Mutating a nanobody against human Elongin-A

The target is the TFIIS N-terminal domain of human Elongin-A, a transcription elongation factor. The binder, a 122-residue nanobody, sits on a largely helical face of this domain. Nothing here has been assayed: all structures and effects on binding are computed predictions.

Target sequence: ESALQVVEKLQARLAANPDPKKLLKYLKKLSTLPITVDILAETGVGKTVNSLRKHEHVGSFARDLVAQWKKLVPVE

Starting nanobody: QVQLVESGGGMVQPGGSLRLSCAASGFPLRLNKMSWVRRAPGKGPEWVSTISSVGSKKYYADSVKGRFTISRDNAKNTLYLQMNSLKPEDTALYYCARETNNFFEDEKRYHWGQGTQVTVSS

The predicted pose of the binder on its target:
């Protein structure tokens, strides 16, 4: 199973708005994957994780992950 | 500067085929969702087809399903529309359109080419 396919599945699970324990589980798994700018463009997972940035339980994890991924995006 | 240049239009008889191309420059095509939109005489814009950035997801308007195929060659920075079984109602100016990608925010902006004319008549 490709990294793209795994990220697509995780994005769908995160977007389904599961409970905080599952959210953290999926974010942690996502953080171990070889995320590329192409994966971000295809899956929209950056938007999904960023939408969690103010979440009571996972917000700090989400913000850190987005910060890491912003380094991958071309500077305009 | 962002530039989209459509080509491949022309006159064709009903039942014929054409292949449209859209040459992109000034941005990496591979990072953008791309669409074809058409404008028939006296009508507003009509969405035709959309393809995801790597091409794994393709979408079509009901009026063209089974007849048109969208594709992309990211290495050549080019978007395509194969049009088969053309009908007079397909006569229109065809534009390729880029959805500007904000990787972290749900923000949509579009850039358009100048269009290529497709005319289907006997």
């Amino acid at each position: 199973e490709s990294a793209l396919q795994v990220v697509e599945k995780l994005q769908a699970r995160l977007a389904a708005n599961p409970d905080p324990k599952k959210l953290l589980k999926y974010l942690k798994k996502l953080s171990t994957l070889p995320i590329t700018v192409d994966i971000l463009a295809e899956t929209g997972v950056g938007k999904t994780v960023n939408s969690l940035r103010k979440h009571e339980h996972v917000g700090s994890f989400a913000r850190d992950l987005v910060a890491q991924w912003k380094k991958l995006v071309p500077v305009e | 500067q962002v530039q989209l240049v459509e080509s491949g239009g022309g006159m064709v008889q009903p039942g014929g085929s054409l292949r449209l191309s859209c040459a992109a420059s000034g941005f990496p095509l591979r990072l953008n969702k791309m669409s074809w939109v058409r404008r028939a005489p006296g009508k507003g814009p009509e969405w035709v087809s959309t393809i995801s950035s790597v091409g794994s997801k393709k979408y079509y308007a009901d009026s063209v399903k089974g007849r048109f195929t969208i594709s992309r060659d990211n290495a050549k920075n080019t978007l395509y529309l194969q049009m088969n079984s053309l009908k007079p109602e397909d006569t229109a100016l065809y534009y390729c359109a880029r959805e500007t990608n904000n990787f972290f925010e749900d923000e949509k902006r579009y850039h358009w080419g100048q269009g290529t004319q497709v005319t289907v008549s006997s």

Both chains are numbered sequentially, without an antibody scheme. In the starting nanobody's CDR1, Arg30 forms a salt bridge with target Asp38, and Leu31 rests on target Val37, Asp38 and Ala41. In CDR2, Ser52, Ser53, Ser56 and the Val54 backbone hydrogen-bond to target Glu42, while Lys57 pairs with target Glu8. In CDR3, Phe103 and Phe104 cover a largely nonpolar target patch that includes Leu40, Val66, Trp69 and Val73, and Asp106 pairs with target Lys47. Each candidate is made from, and compared with, the best design so far, called the parent.

Under N102E+F104Y, predicted binding to the target is far worse. In CDR3, Asn102 only grazes target Lys47, but Phe104 nestles among target Val66, Trp69, Lys70 and Val73. The candidate has no reliable pose to inspect. Burying a tyrosine hydroxyl among nonpolar groups may be costly, though the new glutamate could contribute.

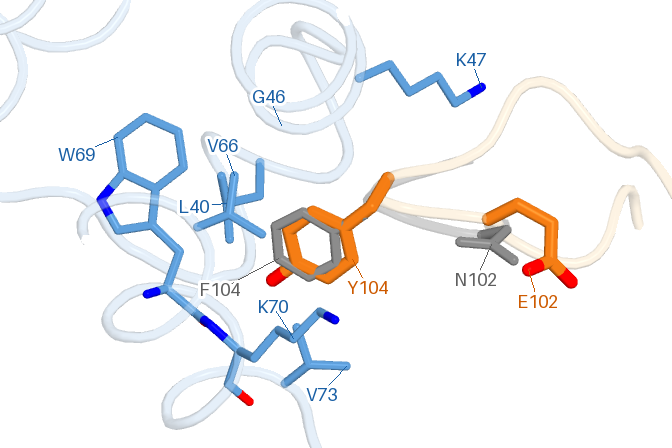
N102E+F104Y, with old side chains in gray, new ones in orange and target residues, including Lys47, Val66 and Trp69, in blue. Dashes in these pictures mark polar contacts in a single prediction; the text follows the consensus of the predictions, so the two can differ.

With V54L+E105L, the nanobody is predicted to bind more tightly. In CDR2, Leu54 keeps valine's contacts with target Glu42 and also reaches target Asp38. In CDR3, Leu105, like the glutamate before it, only skims the target around Lys47 and Asn50. The longer reach at 54 is a plausible cause, although neither mutation is tested alone. This candidate becomes the parent.

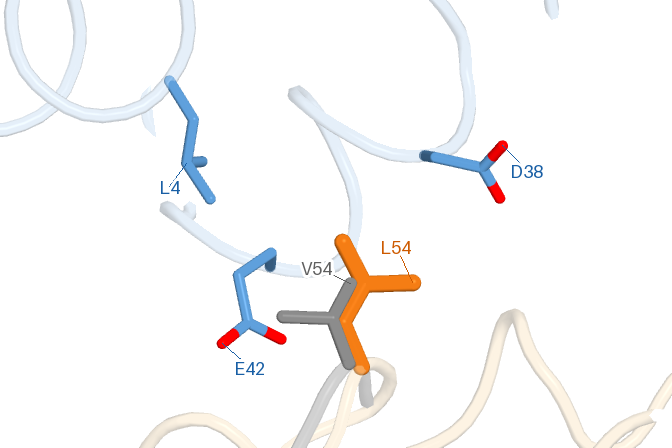
V54L beside target Leu4, Asp38 and Glu42.

Computed binding strength for F103D+D106E is far lower than for the parent. Binder Phe103 lies against target Val37, Leu40, Ala41 and Val73, whereas binder Asp106 now only brushes target Lys47. No dependable pose emerges, probably because aspartate at 103 would have to shed water against a surface offering nothing to balance its charge.

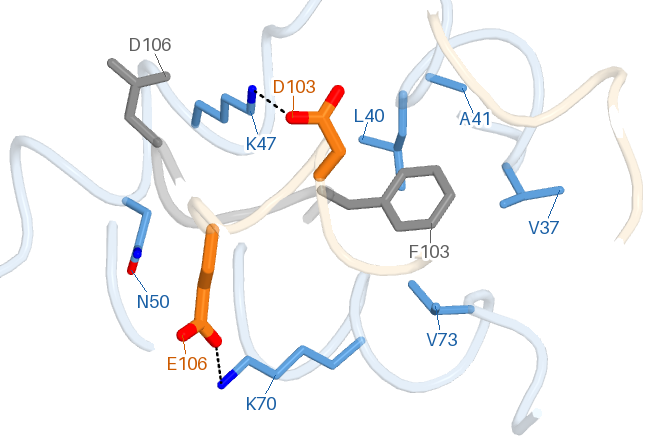
F103D+D106E with target Val37, Leu40, Lys47 and Val73.

Under P28I+S56T+F103L, modelled binding is slightly better. In CDR1, Pro28 has no lasting contact, but Ile28 meets target loop residues Pro74 and Glu76, with a backbone hydrogen bond to the latter. Binder Thr56 keeps serine's bond to target Glu42 and adds packing and a backbone bond. Binder Leu103 gives up target Val37 yet still suits the nonpolar patch, and neighboring Phe104 gains target Leu40. The credit cannot be divided, and all three mutations pass into the new parent.

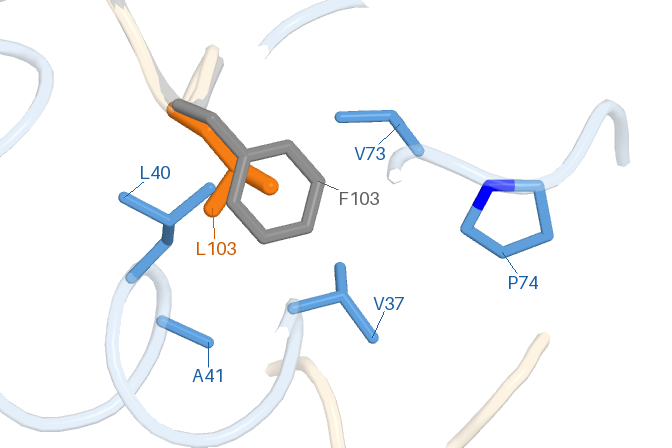
F103L among target Val37, Leu40, Ala41 and Val73.

With F27R+K57R, the nanobody is expected to bind less tightly. Binder Lys57 has a salt bridge to target Glu8 and a hydrogen bond to the target Glu42 backbone. Arginine keeps neither, suggesting that geometry matters here as well as charge. In CDR1, Arg27 loses phenylalanine's faint contact with target Glu76, and Ile28 stops packing against the target loop. A new bond from binder Thr56 to target Glu8 evidently does not compensate.

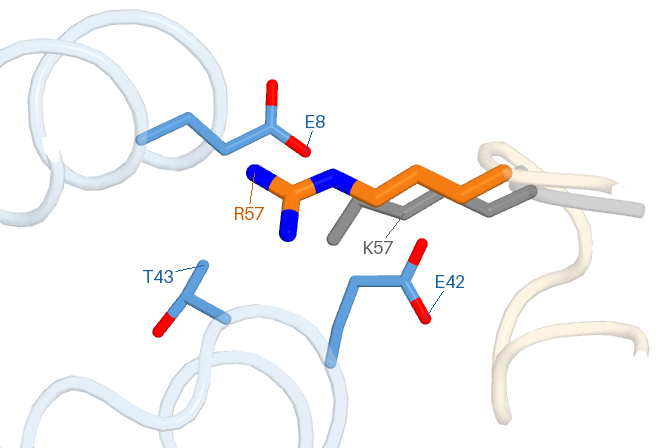
K57R near target Glu8, Glu42 and Thr43.

Predicted binding strength for S53P+N101I is about level with the parent, which is retained. Binder Pro53 gives up serine's hydrogen bonds to target Glu42 but rests against that residue and target Ala41, so a compact ring may be an acceptable substitute. In CDR3, position 101 hardly reaches target Lys47 as either asparagine or isoleucine.

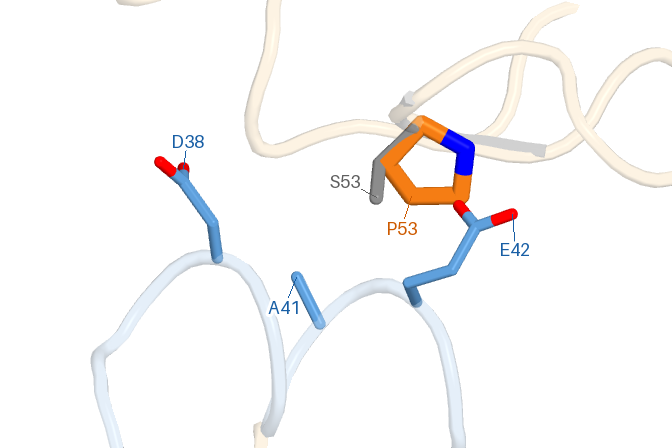
S53P beside target Asp38, Ala41 and Glu42.

Under N101I+D106P, predicted binding is essentially unaffected. Both CDR3 positions make only glancing contact with target Lys47 before and after, which may explain their tolerance. Binder Ile28 and Leu31 lose their packing against the target loop without an evident net cost. The parent stays.

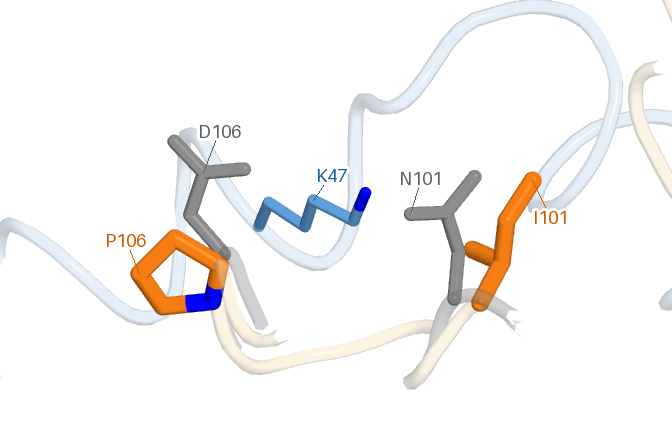
N101I+D106P near target Lys47.

With L54K+G55H+R98H, the nanobody is predicted to bind far less tightly. In the parent, Leu54 lies against target Asp38 and Glu42, Gly55 grazes that glutamate, and CDR3 Arg98 forms a salt bridge with target Glu76. The candidate cannot be placed reliably. Lysine might seem suited to acidic neighbors, but lost leucine packing, crowding at 55 or a broken salt bridge could each outweigh that attraction.

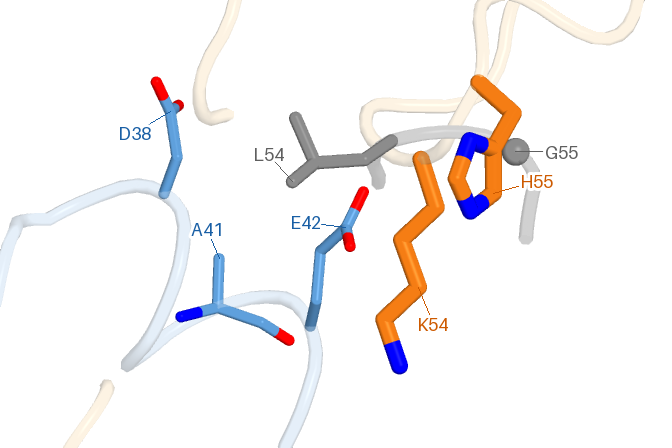
L54K+G55H with target Asp38, Ala41 and Glu42.

Modelled binding strength for L31G+L54H falls far below the parent's. Binder Leu31 covers target Val37, Ala41 and Pro74, and glycine has no side chain to do that job. Histidine meanwhile replaces the leucine lying against target Asp38 and Glu42 with a polar ring. Lost nonpolar packing is a reasonable guess, but there is no trustworthy pose to confirm it.

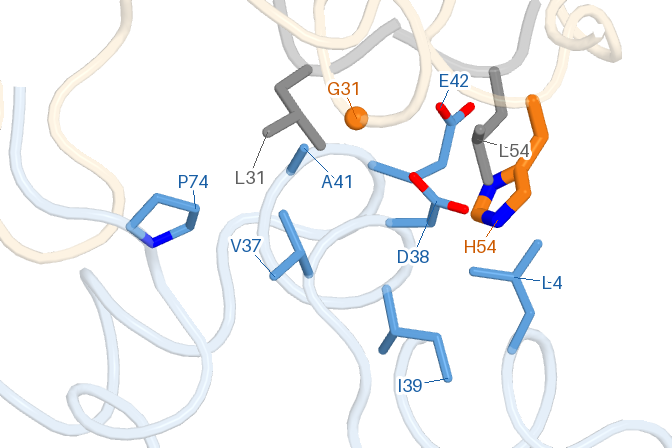
L31G+L54H with target Val37, Asp38, Ala41, Glu42 and Pro74.

Under S53H+R98K+L103Y, computed binding is far worse. All three binder positions have jobs in the parent: Ser53 bonds to target Glu42, Arg98 pairs with target Glu76, and Leu103 covers target Leu40, Ala41 and Val73. Histidine may be too bulky, lysine too short or tyrosine too polar. With no settled pose, these possibilities cannot be separated.

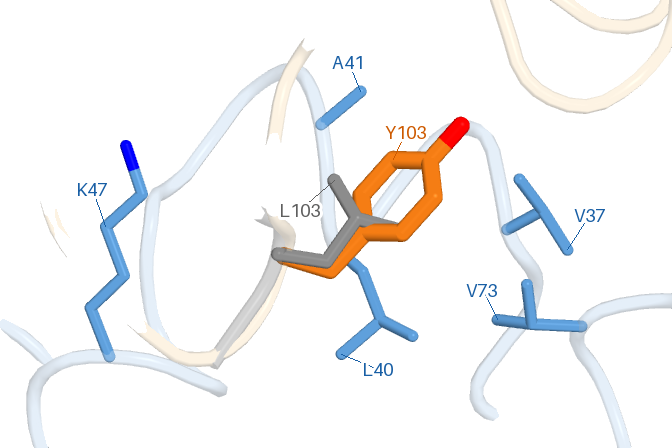
L103Y among target Leu40, Ala41, Lys47 and Val73.

With S53N+N102Q, the nanobody is expected to bind much less tightly. Binder Asn53 still touches target Ala41 and keeps its backbone bond to target Glu42, but serine's other bonds disappear, as does some CDR1 packing. Binder position 102 remains barely in reach of target Lys47. Since proline also gives up hydrogen bonds without such a penalty, poor accommodation of the larger asparagine seems the likelier explanation.

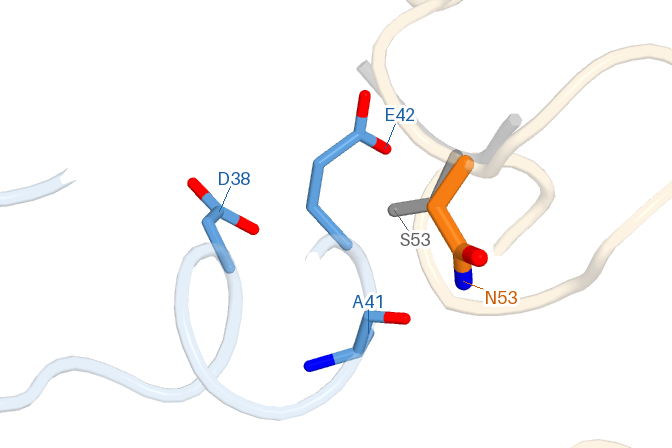
S53N beside target Asp38, Ala41 and Glu42.

Predicted binding strength for S53W+N102D is far lower than for the parent. Binder Ser53 sits closely against target Ala41 and Glu42, where tryptophan probably cannot fit without displacing CDR2. Binder Asn102 has little contact to lose, making it the weaker suspect, although the candidate yields no credible pose.

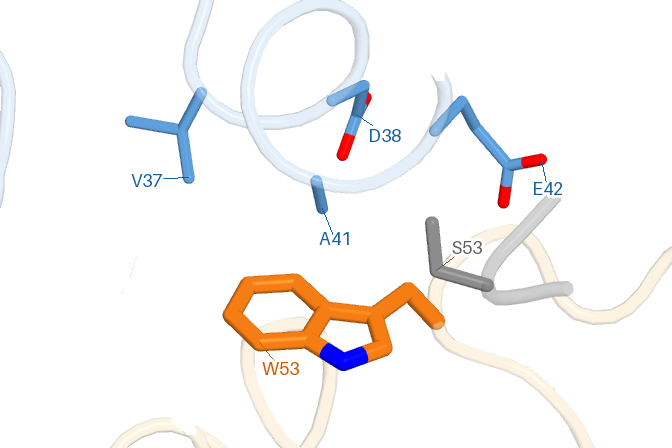
S53W with target Val37, Asp38, Ala41 and Glu42.

Under S53M+L54R, modelled binding is far worse. Binder Met53 touches target Ala41 but makes no bonds to target Glu42. Binder Arg54 gains a salt bridge to that glutamate while losing target Asp38, and CDR1 loses packing on target Ala41, Pro74 and Glu76. The result again fits a size limit at 53, and it shows that a new salt bridge need not mean a better design.

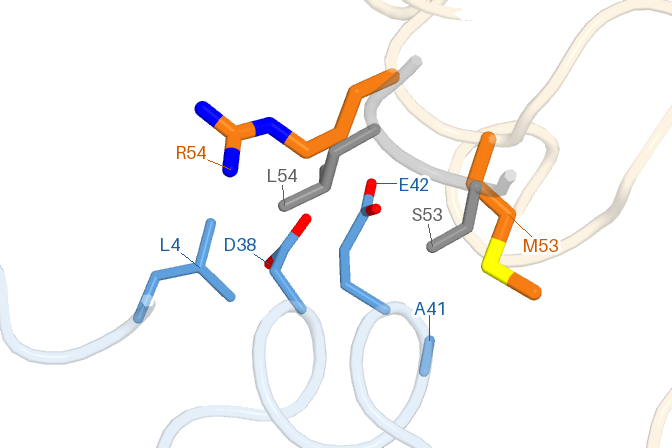
S53M+L54R near target Leu4, Asp38, Ala41 and Glu42.

With F104W+L105Y, the nanobody is predicted to bind less tightly. Binder Trp104 stays in phenylalanine's pocket but no longer packs against target Asn50 or Val73, while binder Tyr105 remains as peripheral as leucine. CDR1 loses packing on the target loop, though binder Glu99 gains a salt bridge to target Lys47. Together with the tyrosine result, this suggests a pocket best matched by a plain phenyl ring.

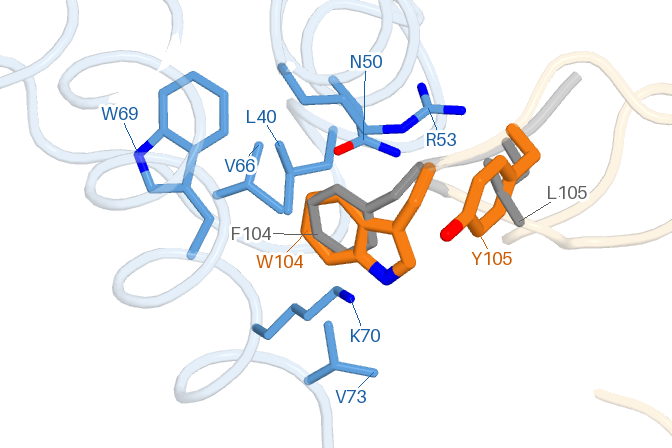
F104W+L105Y among target Leu40, Asn50, Val66, Trp69 and Val73.

Computed binding strength for N101S+L105E is roughly level with the parent. Binder Ser101 loses a faint contact with target Lys47, the restored Glu105 hydrogen-bonds to target Asn50, and binder Glu99 pairs with target Lys47. These gains may be cancelled by binder Lys33 approaching that same positive charge and by lost packing at binder positions 28, 31 and 103. Neither mutation is kept.

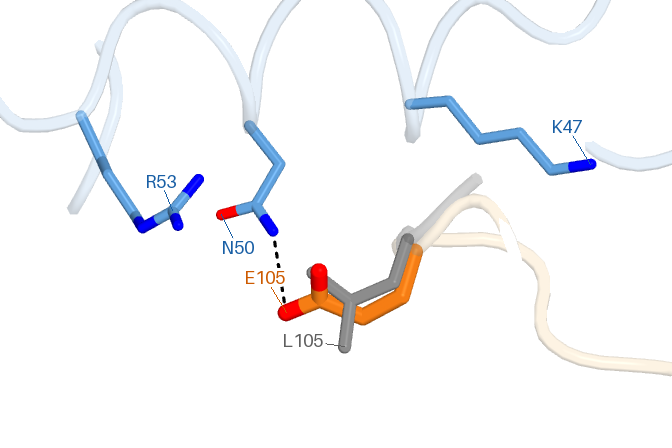
L105E near target Lys47, Asn50 and Arg53.

Under N101K+N102D+L105A, predicted binding is about the same. Binder Lys101 trades a slight touch on target Lys47 for a salt bridge with target Glu76, binder Asp102 and Ala105 remain marginal, and binder Leu103 loses target Val73. Surface salt bridges often yield little because water competes for both charges. The parent stays, and the tolerance of N102D here points to S53W as the problem in their earlier pairing.

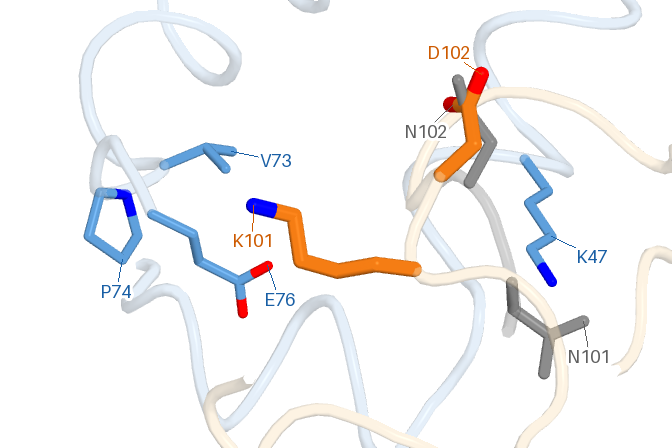
N101K+N102D with target Lys47, Val73, Pro74 and Glu76.

With L54Y+L103Y, the nanobody is expected to bind far less tightly. Both tyrosines keep the leucines' contacts, with Tyr54 adding target Leu4 and Tyr103 adding target Val37 and Pro74. However, binder Ile28 loses its packing on the target loop, and binder Leu31 loses target Ala41. The rings may crowd CDR1 or bury a hydroxyl, but the contacts alone do not explain so large a drop.

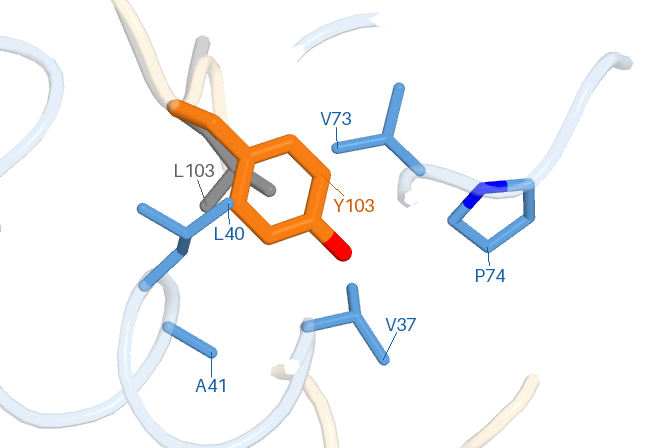
L103Y against target Val37, Leu40, Ala41, Val73 and Pro74.

Predicted binding strength for L29F+D106P is higher than for the parent. CDR1 position 29 has no lasting target contact as either residue, binder Pro106 loses a faint one with target Lys47, and binder Ser53 stops packing against target Ala41, so the contacts do not explain the gain. D106P has already appeared in a neutral candidate, which hints that Phe29 helps, perhaps by supporting CDR1 from within. Both mutations are kept.

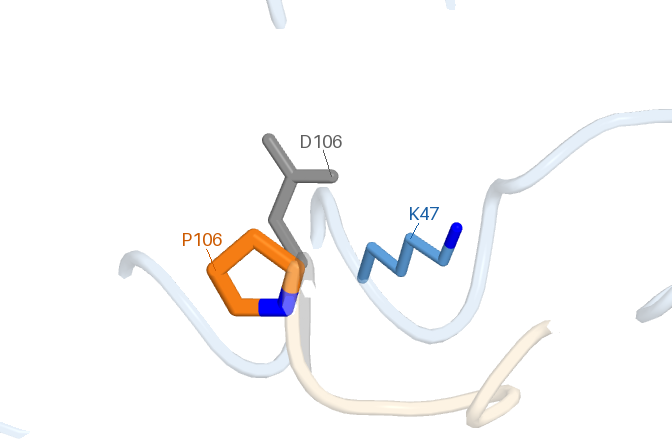
D106P near target Lys47.

This last candidate is the best overall. It carries P28I+L29F+V54L+S56T+F103L+E105L+D106P, has a confidently modelled interface and is predicted to bind far better than the starting nanobody.

Final nanobody: QVQLVESGGGMVQPGGSLRLSCAASGFIFRLNKMSWVRRAPGKGPEWVSTISSLGTKKYYADSVKGRFTISRDNAKNTLYLQMNSLKPEDTALYYCARETNNLFLPEKRYHWGQGTQVTVSS

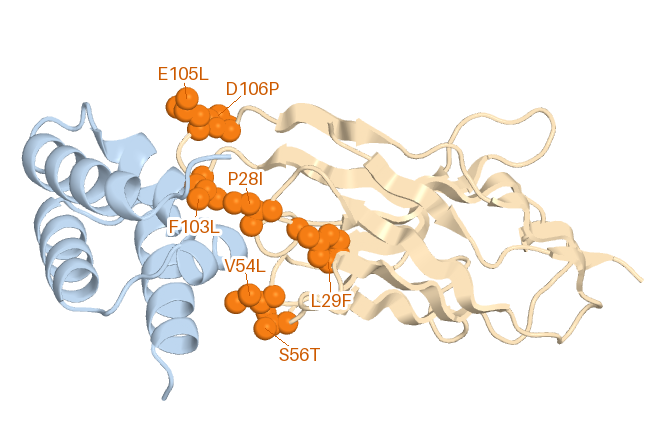
The whole final complex, with the target in pale blue, the binder in pale orange and side chains that differ from the start as orange spheres.

Against this target, the predictions favor a nonpolar CDR3 anchor: phenylalanine at 104 among target Leu40, Val66, Trp69 and Val73, with leucine or phenylalanine at 103. They favor a CDR2 that surrounds target Glu42 with backbone and small hydroxyl groups from Ser52, Ser53 and Thr56, with Leu54 packed alongside. In CDR1, aliphatic Ile28 and Leu31 extend the interface from target Val37 to Pro74 and Glu76, possibly supported by Phe29. Binder Arg30, Lys57 and Arg98 supply positive partners for target Asp38, Glu8 and Glu76, respectively.

The predictions disfavor candidates with large side chains at binder position 53, basic or aromatic ones at 54, aspartate or tyrosine at 103, tyrosine or tryptophan at 104, glycine at 31, or replacements for Lys57 and Arg98, although each was tested alongside other mutations. Binder positions 101, 105 and 106 accept varied chemistry. An added contact or salt bridge tends to bring little predicted benefit when it comes at the expense of existing packing.